A glutamate stands out on the strands of this target, a DUF3298 domain-containing protein, as a charged residue in a site rich in phenylalanine, isoleucine and proline. The binder is a nanobody, numbered sequentially rather than by an antibody scheme. All structures and outcomes here are computed, not measured in a laboratory.

Target sequence: MSEKVYDVDLPSPKFGMFDPVFYDGMRTEIANNNFYYAYDESGVMCPWYYIPIFMDGFISIQLVPETDLKGVSND

Starting nanobody, the first working design: DVQLVESGGGLVQAGGSLRLSCAASGFTFSNYVMYWGRQAPGKGREWVSGITFSGFTSAYASSVKGRFTISRDNAKNTLYLQMNNLKPEDTALYYCARISITGRTPAYWGQGTQVTVSS

Predicted structure:
Amino acid sequence: MSEKVYDVDLPSPKFGMFDPVFYDGMRTEIANNNFYYAYDESGVMCPWYYIPIFMDGFISIQLVPETDLKGVSND
Amino acid sequence: DVQLVESGGGLVQAGGSLRLSCAASGFTFSNYVMYWGRQAPGKGREWVSGITFSGFTSAYASSVKGRFTISRDNAKNTLYLQMNNLKPEDTALYYCARISITGRTPAYWGQGTQVTVSS
């Protein structure tokens, strides 16, 4: 049982500041260059990014795991 | 000092158009989600439209969708709102605001520009 340094090689972040992304089908952008490593709900260590989320009647900037984000493909 | 200065309001007949501007200074404009809000007499503030940092995505309140277009010019530190097919219920004080990178406080807003739509 070797849990302590089992995965010190953190995954490289896929996204940078202002990169276009999709979150739950919503088009948005990465808010800044700062990202944080944390476990997602499934226990996967990944980068987390701030993104603006627009809803009818309000806007918020939320911290979400990379595993919930999809990049924008070249057309 | 952070400043947001709105302009372009006025009196217009229903069905008409106006273009609002918001000149920003005292901060790095491109680092902020920007939005327009409005406040009609005797009512609370209403969110109208928002736009992401580079303008890749924008969003609208259902009451203005299809009639209003938000845009920004980061080289000129200016936010815009093109308002078409104006209705009397669009009469309000329109103000621009910025949202912090974390989406929290402080929110800063301008003094606003009056839009009055006559029937």

## Trial 1: positions 57 and 100

The changes are T to R at position 57 in CDR2 and S to L at position 100 in CDR3. The starting design has no reliable placement, so its contacts are unknown. The predicted outcome for engagement of the target is a loss. The variant cannot be placed either, which leaves the cause open.

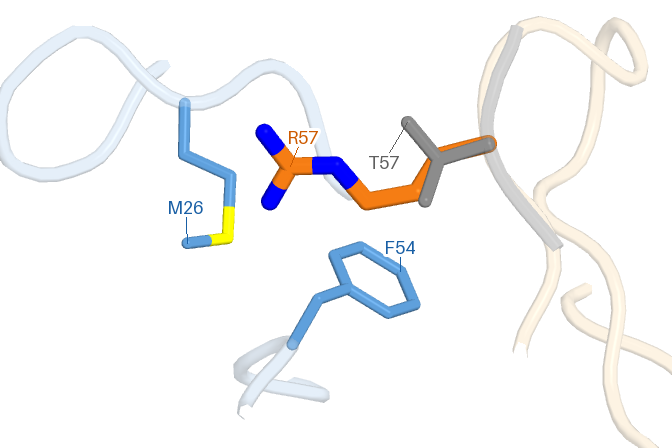
T to R at position 57, with the old binder laid onto the new pose, the old side chain gray, the new orange, and target M26 and F54 blue. Each close-up shows one of several predicted models, with close polar atoms joined by dashes; the text follows the consensus of the predictions, so the two can differ.

## Trial 2: positions 30 and 101

The unplaced starting design next takes S to Y at position 30 in CDR1 and I to L at position 101 in CDR3. Predicted binding is about the same. Y30 rests against target F18 and L101 grazes target Y50 and I61, but neither change is kept.

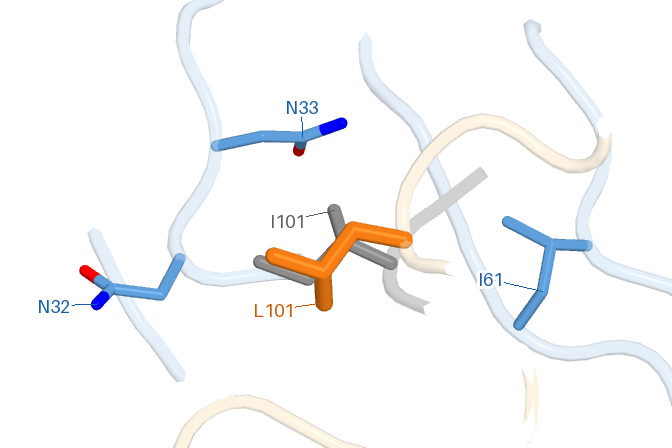
I to L at position 101, with target N32, N33 and I61.

## Trial 3: positions 52 and 53

Two CDR2 residues with unknown contacts change: T to M at position 52 and F to W at position 53. The modelled complex forms far more readily, and this becomes the working design. M52 lies against target T28, E29, P52 and F54. W53 covers target F18, E29, A31 and P52, and its backbone hydrogen-bonds to E29. The longer flexible chain and broader ring probably anchor the loop by burying nonpolar surface, though their shares cannot be separated.

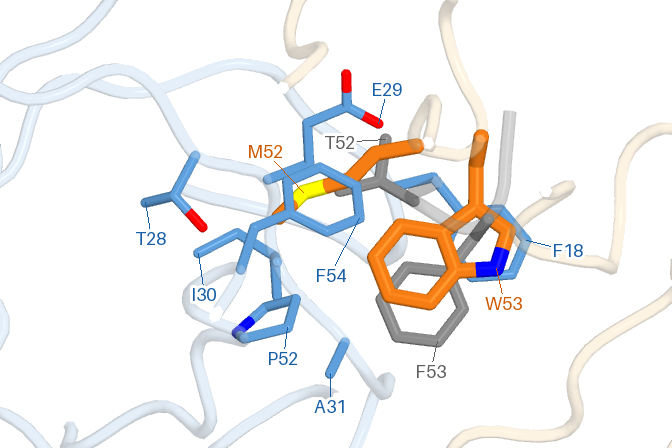
T to M at position 52 and F to W at position 53, with target F18, E29, P52 and F54.

## Trial 4: positions 30 and 53

S to F at position 30 replaces a residue that skims target F18, and W to M at position 53 removes the ring over target F18, E29, A31 and P52. The computed result is a large loss of engagement. No dependable pose remains. Methionine probably cannot replace the flat face of tryptophan, although F30 may contribute.

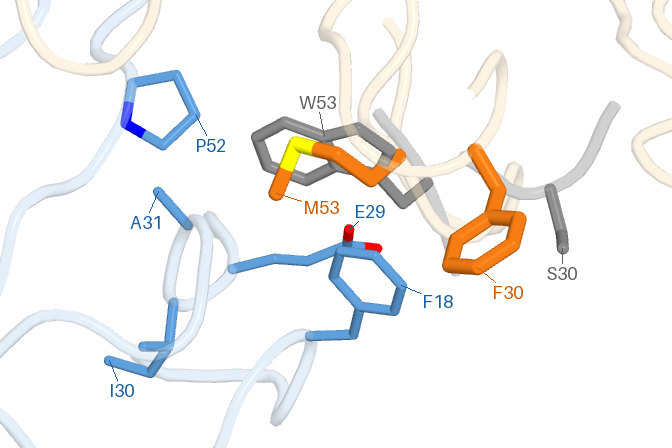
W to M at position 53 and S to F at position 30, with target F18, E29, A31 and P52.

## Trial 5: positions 31 and 52

N to D at position 31 alters a marginal contact with target F18, while M to T at position 52 shortens the side chain meeting target T28, E29, P52 and F54. Binding is predicted to be far weaker, and the placement becomes uncertain. Threonine likely lacks the reach to span those residues, but the added charge could also matter.

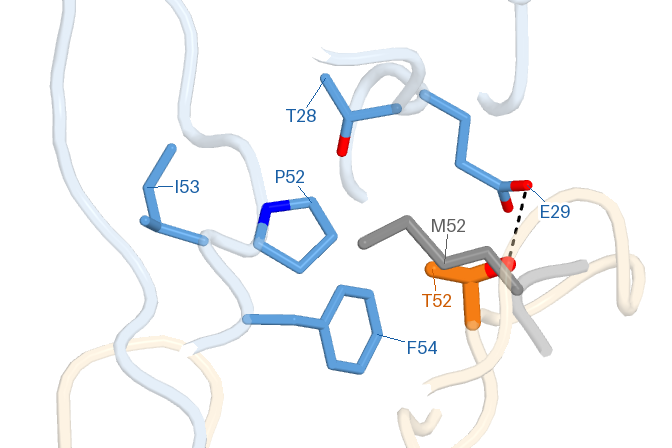
M to T at position 52, with target T28, E29, P52 and F54.

## Trial 6: positions 30 and 55

The changes are S to Y at position 30 and G to Q at position 55, whose old residues brush target F18 and E29 respectively. The modelled complex forms far less readily. Y30 still only skims target F18, and Q55 finds no lasting partner. The binder gains contacts with target R27, F54 and I59, but its M52 leaves target T28 and its F56 leaves target P20 and F22. This rearrangement suggests that CDR2 depends on glycine for its shape.

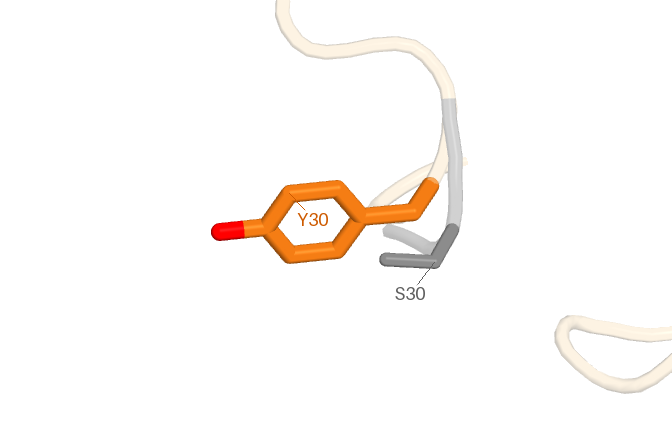
S to Y at position 30, with no target residue near enough to draw.

## Trial 7: positions 30 and 33

S to G at position 30, at the edge of target F18, accompanies V to W at position 33, where valine sits against target F54 and I59. Predicted engagement suffers a large loss, with no trustworthy pose. Tryptophan may crowd this patch, or glycine may loosen CDR1.

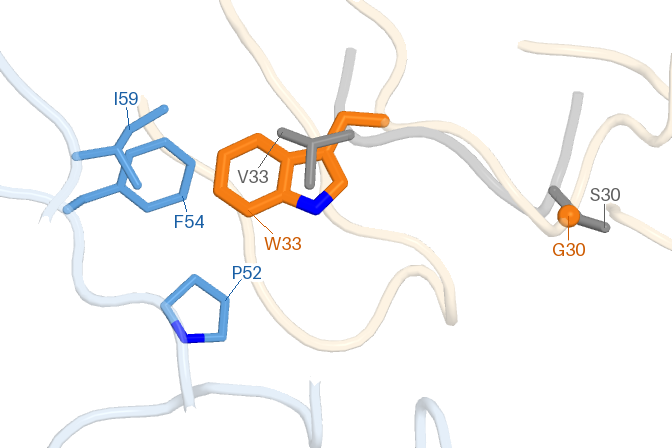
V to W at position 33 and S to G at position 30, with target P52, F54 and I59.

## Trial 8: positions 33 and 57

V to I at position 33 enlarges the residue on target F54 and I59. T to S at position 57 trims one that touches target R27, T28, E29 and F54 and hydrogen-bonds to the T28 backbone. Predicted binding is stronger, and both changes enter the working design.

I33 keeps the partners of valine. S57 gives up packing on target E29 and F54 and bonds to the target R27 backbone instead of T28. Its own backbone still bonds to target E29, as that of binder G55 now does. Losing a methyl group may let CDR2 settle, while isoleucine may fill its patch better.

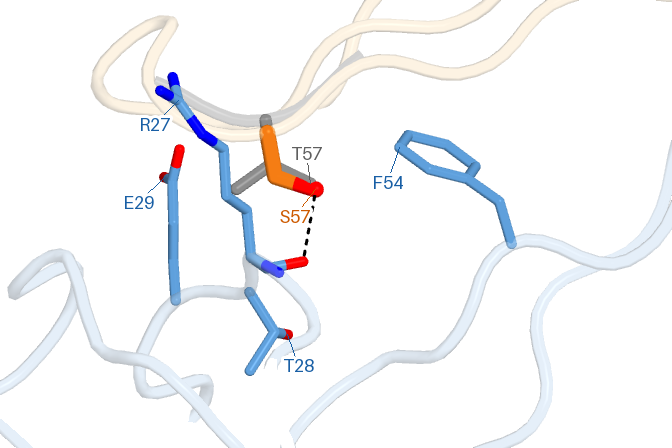
T to S at position 57, with target R27, T28, E29 and F54.

## Trial 9: positions 54 and 100

S to V at position 54 removes a hydroxyl that hydrogen-bonds to target E29, and S to D at position 100 alters a residue with no stable contact. The complex is predicted to form more readily, so both changes carry forward. V54 retains a backbone bond to target E29 and now packs against it, while D100 has no steady partner. Packing may be worth more here than a hydrogen bond that competes with water, though an indirect effect of D100 is possible.

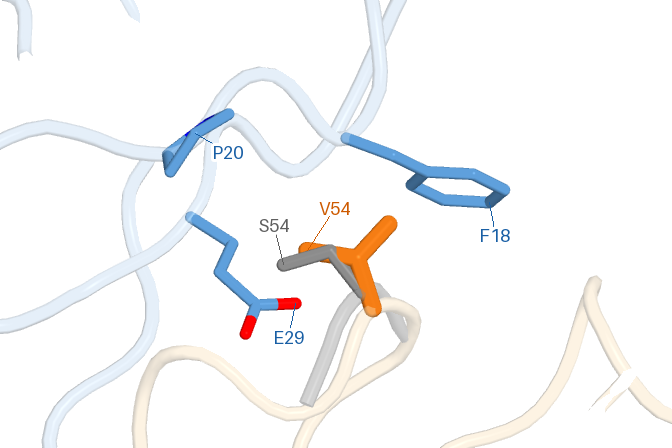
S to V at position 54, with target F18, P20 and E29.

## Trial 10: positions 35 and 50

Y to I at position 35 removes a ring lying on target F54 and I59, and G to V at position 50 adds bulk where glycine scarcely reaches target F54. The computed outcome is a loss of engagement. V50 now meets target F54, but I35 has no lasting contact and binder I33 leaves target P52 and F54. The new packing apparently does not repay what is lost.

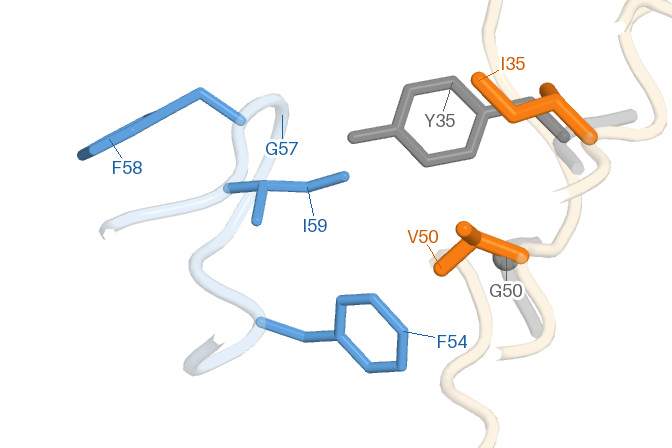
Y to I at position 35 and G to V at position 50, with target F54 and I59.

## Trial 11: positions 53 and 54

W to V at position 53 shrinks the residue covering target F18, E29, A31 and P52, and V to T at position 54 adds polarity against target E29. Expected binding is far weaker, and the binder cannot be placed reliably. Since position 54 earlier accommodates polar serine, the missing tryptophan is the likelier cause.

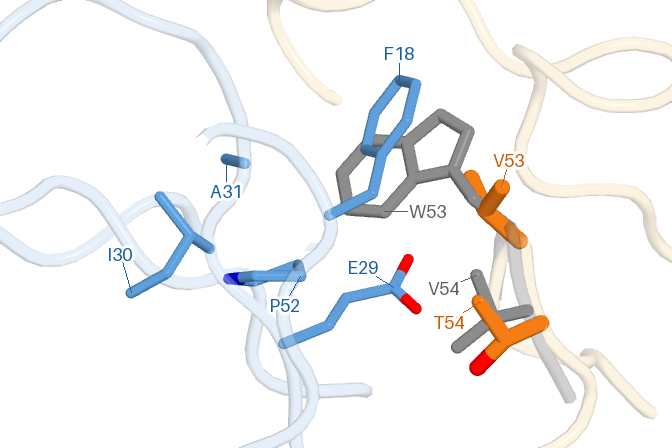
W to V at position 53 and V to T at position 54, with target F18, E29, A31 and P52.

## Trial 12: positions 31 and 56

N to E at position 31, on the fringe of target F18, comes with F to S at position 56, where phenylalanine contacts target P20, F22, R27, E29 and V72. The modelled complex forms much less readily. E31 stays peripheral. S56 keeps its backbone bonds and adds a hydrogen bond to target E29, but no longer packs against target F22, R27 or V72. Binder S57 also loses its bond to target E29. A hydroxyl seems a poor substitute for broad aromatic packing.

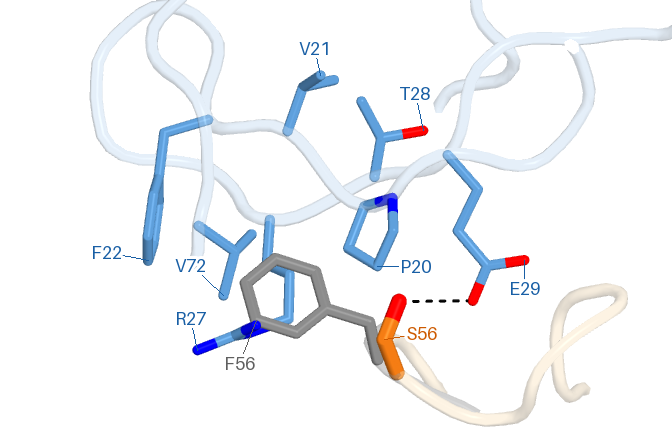
F to S at position 56, with target P20, F22, R27, E29 and V72.

## Trial 13: positions 57 and 99

S to D at position 57 replaces the hydroxyl bonded to the target R27 backbone, and I to L at position 99 reshapes a faint contact with target I59. The prediction is a large loss of engagement, without a credible pose. Aspartate is the likelier cause, since its side chain cannot donate a hydrogen bond and brings negative charge near target E29.

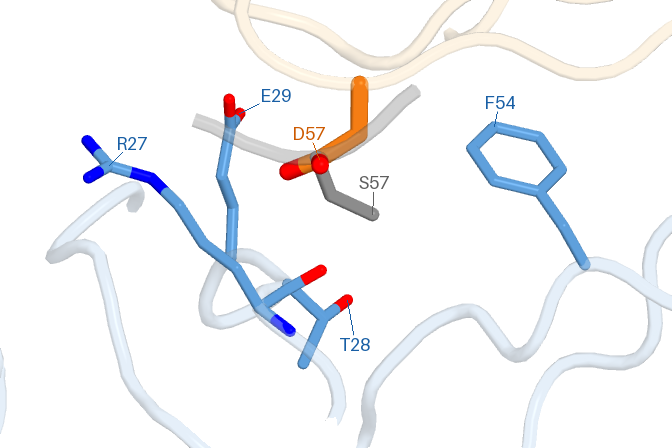
S to D at position 57, with target R27, T28 and E29.

## Trial 14: positions 35 and 55

Y to R at position 35 replaces the ring on target F54 and I59, and G to I at position 55 alters a residue whose backbone bonds to target E29. Computed binding is far weaker, and the placement is unresolved. A charge on the nonpolar patch and a branched residue in the loop could each be responsible.

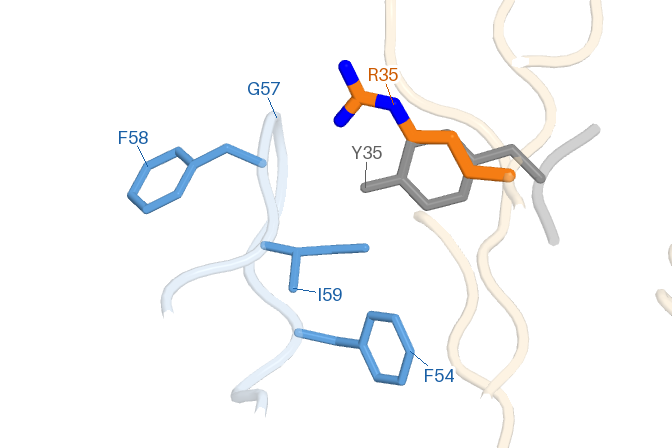
Y to R at position 35, with target F54 and I59.

## Trial 15: positions 33 and 50

I to W at position 33 enlarges the residue on target P52, F54 and I59, and G to L at position 50 enlarges one that just reaches target F54. The modelled complex forms less readily. W33 keeps the same partners and L50 meets target F54, but binder Y35 leaves target F54 and I59, and framework W47 leaves target G57. As in trial 10, added bulk appears to displace neighbours.

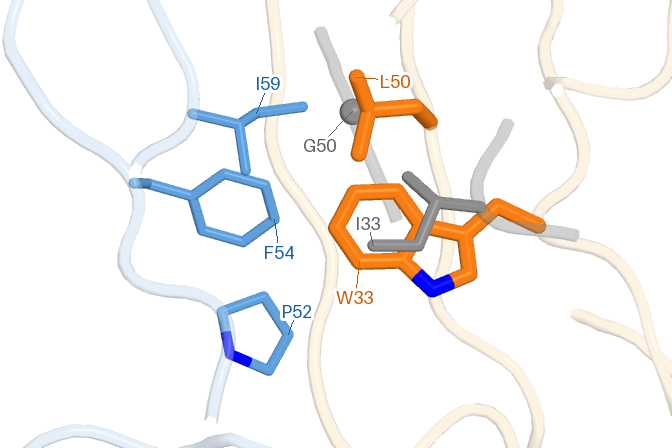
I to W at position 33 and G to L at position 50, with target P52, F54 and I59.

## Trial 16: positions 58 and 99

The changes are S to T at position 58 and I to V at position 99, whose old residues graze target F54 and I59 respectively. Predicted engagement is essentially unchanged, and the working design stands. Both contacts remain faint, so one carbon more or less probably matters little.

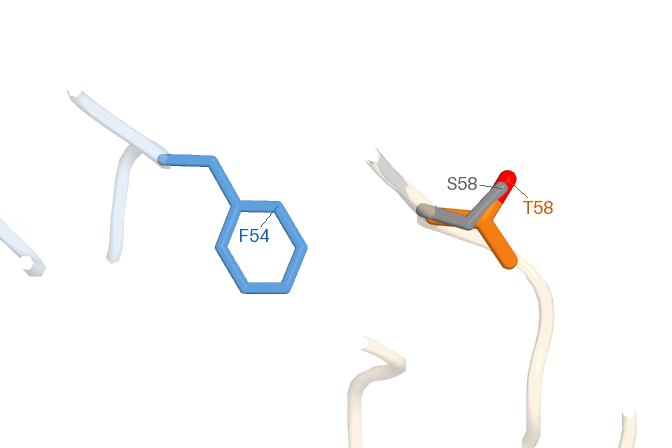
S to T at position 58, with target F54.

## Trial 17: positions 55 and 57

G to E at position 55 and S to Y at position 57 alter two residues whose backbones bond to target E29, the serine also touching target R27 and T28. Predicted binding is far weaker, with no settled pose. Glutamate may strain the loop or repel target E29, and tyrosine is probably too large to sit against the strand.

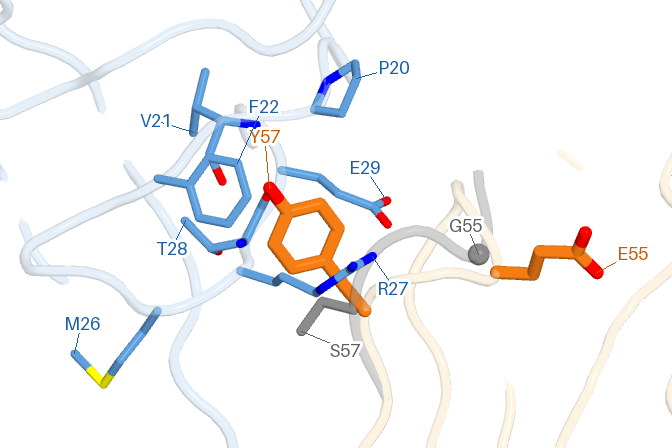
G to E at position 55 and S to Y at position 57, with the variant laid onto the earlier design's pose beside target R27, T28 and E29.

## What the target favors

The best design is that of trial 9, predicted to bind far better than the start and with a confidently modelled interface. It carries I33, M52, W53, V54, S57 and D100.

Final sequence: DVQLVESGGGLVQAGGSLRLSCAASGFTFSNYIMYWGRQAPGKGREWVSGIMWVGFSSAYASSVKGRFTISRDNAKNTLYLQMNNLKPEDTALYYCARIDITGRTPAYWGQGTQVTVSS

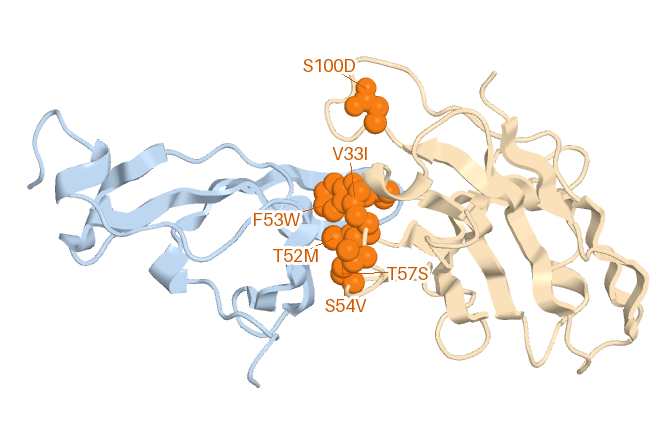
The final complex, with the target pale blue, the binder pale orange and side chains that differ from the start as orange spheres.

The predictions favor a CDR2 whose backbone, from position 53 to 57, hydrogen-bonds to target E29 amid nonpolar packing. They prefer long, flexible M52, broad aromatic rings at 53 and 56, valine at 54, glycine at 55 and a small hydroxyl side chain at 57. Binder I33 and Y35, a mid-sized aliphatic residue and a ring, cover target F54 and I59, with binder W47, A59 and I101 extending the contact.

The predictions disfavor shrinking binder residues 52, 53 or 56, adding side chains at 50 or 55, tryptophan at 33, losing the ring at 35, and charge or bulk at 57. Because every trial pairs two changes, each preference for a single position remains an inference.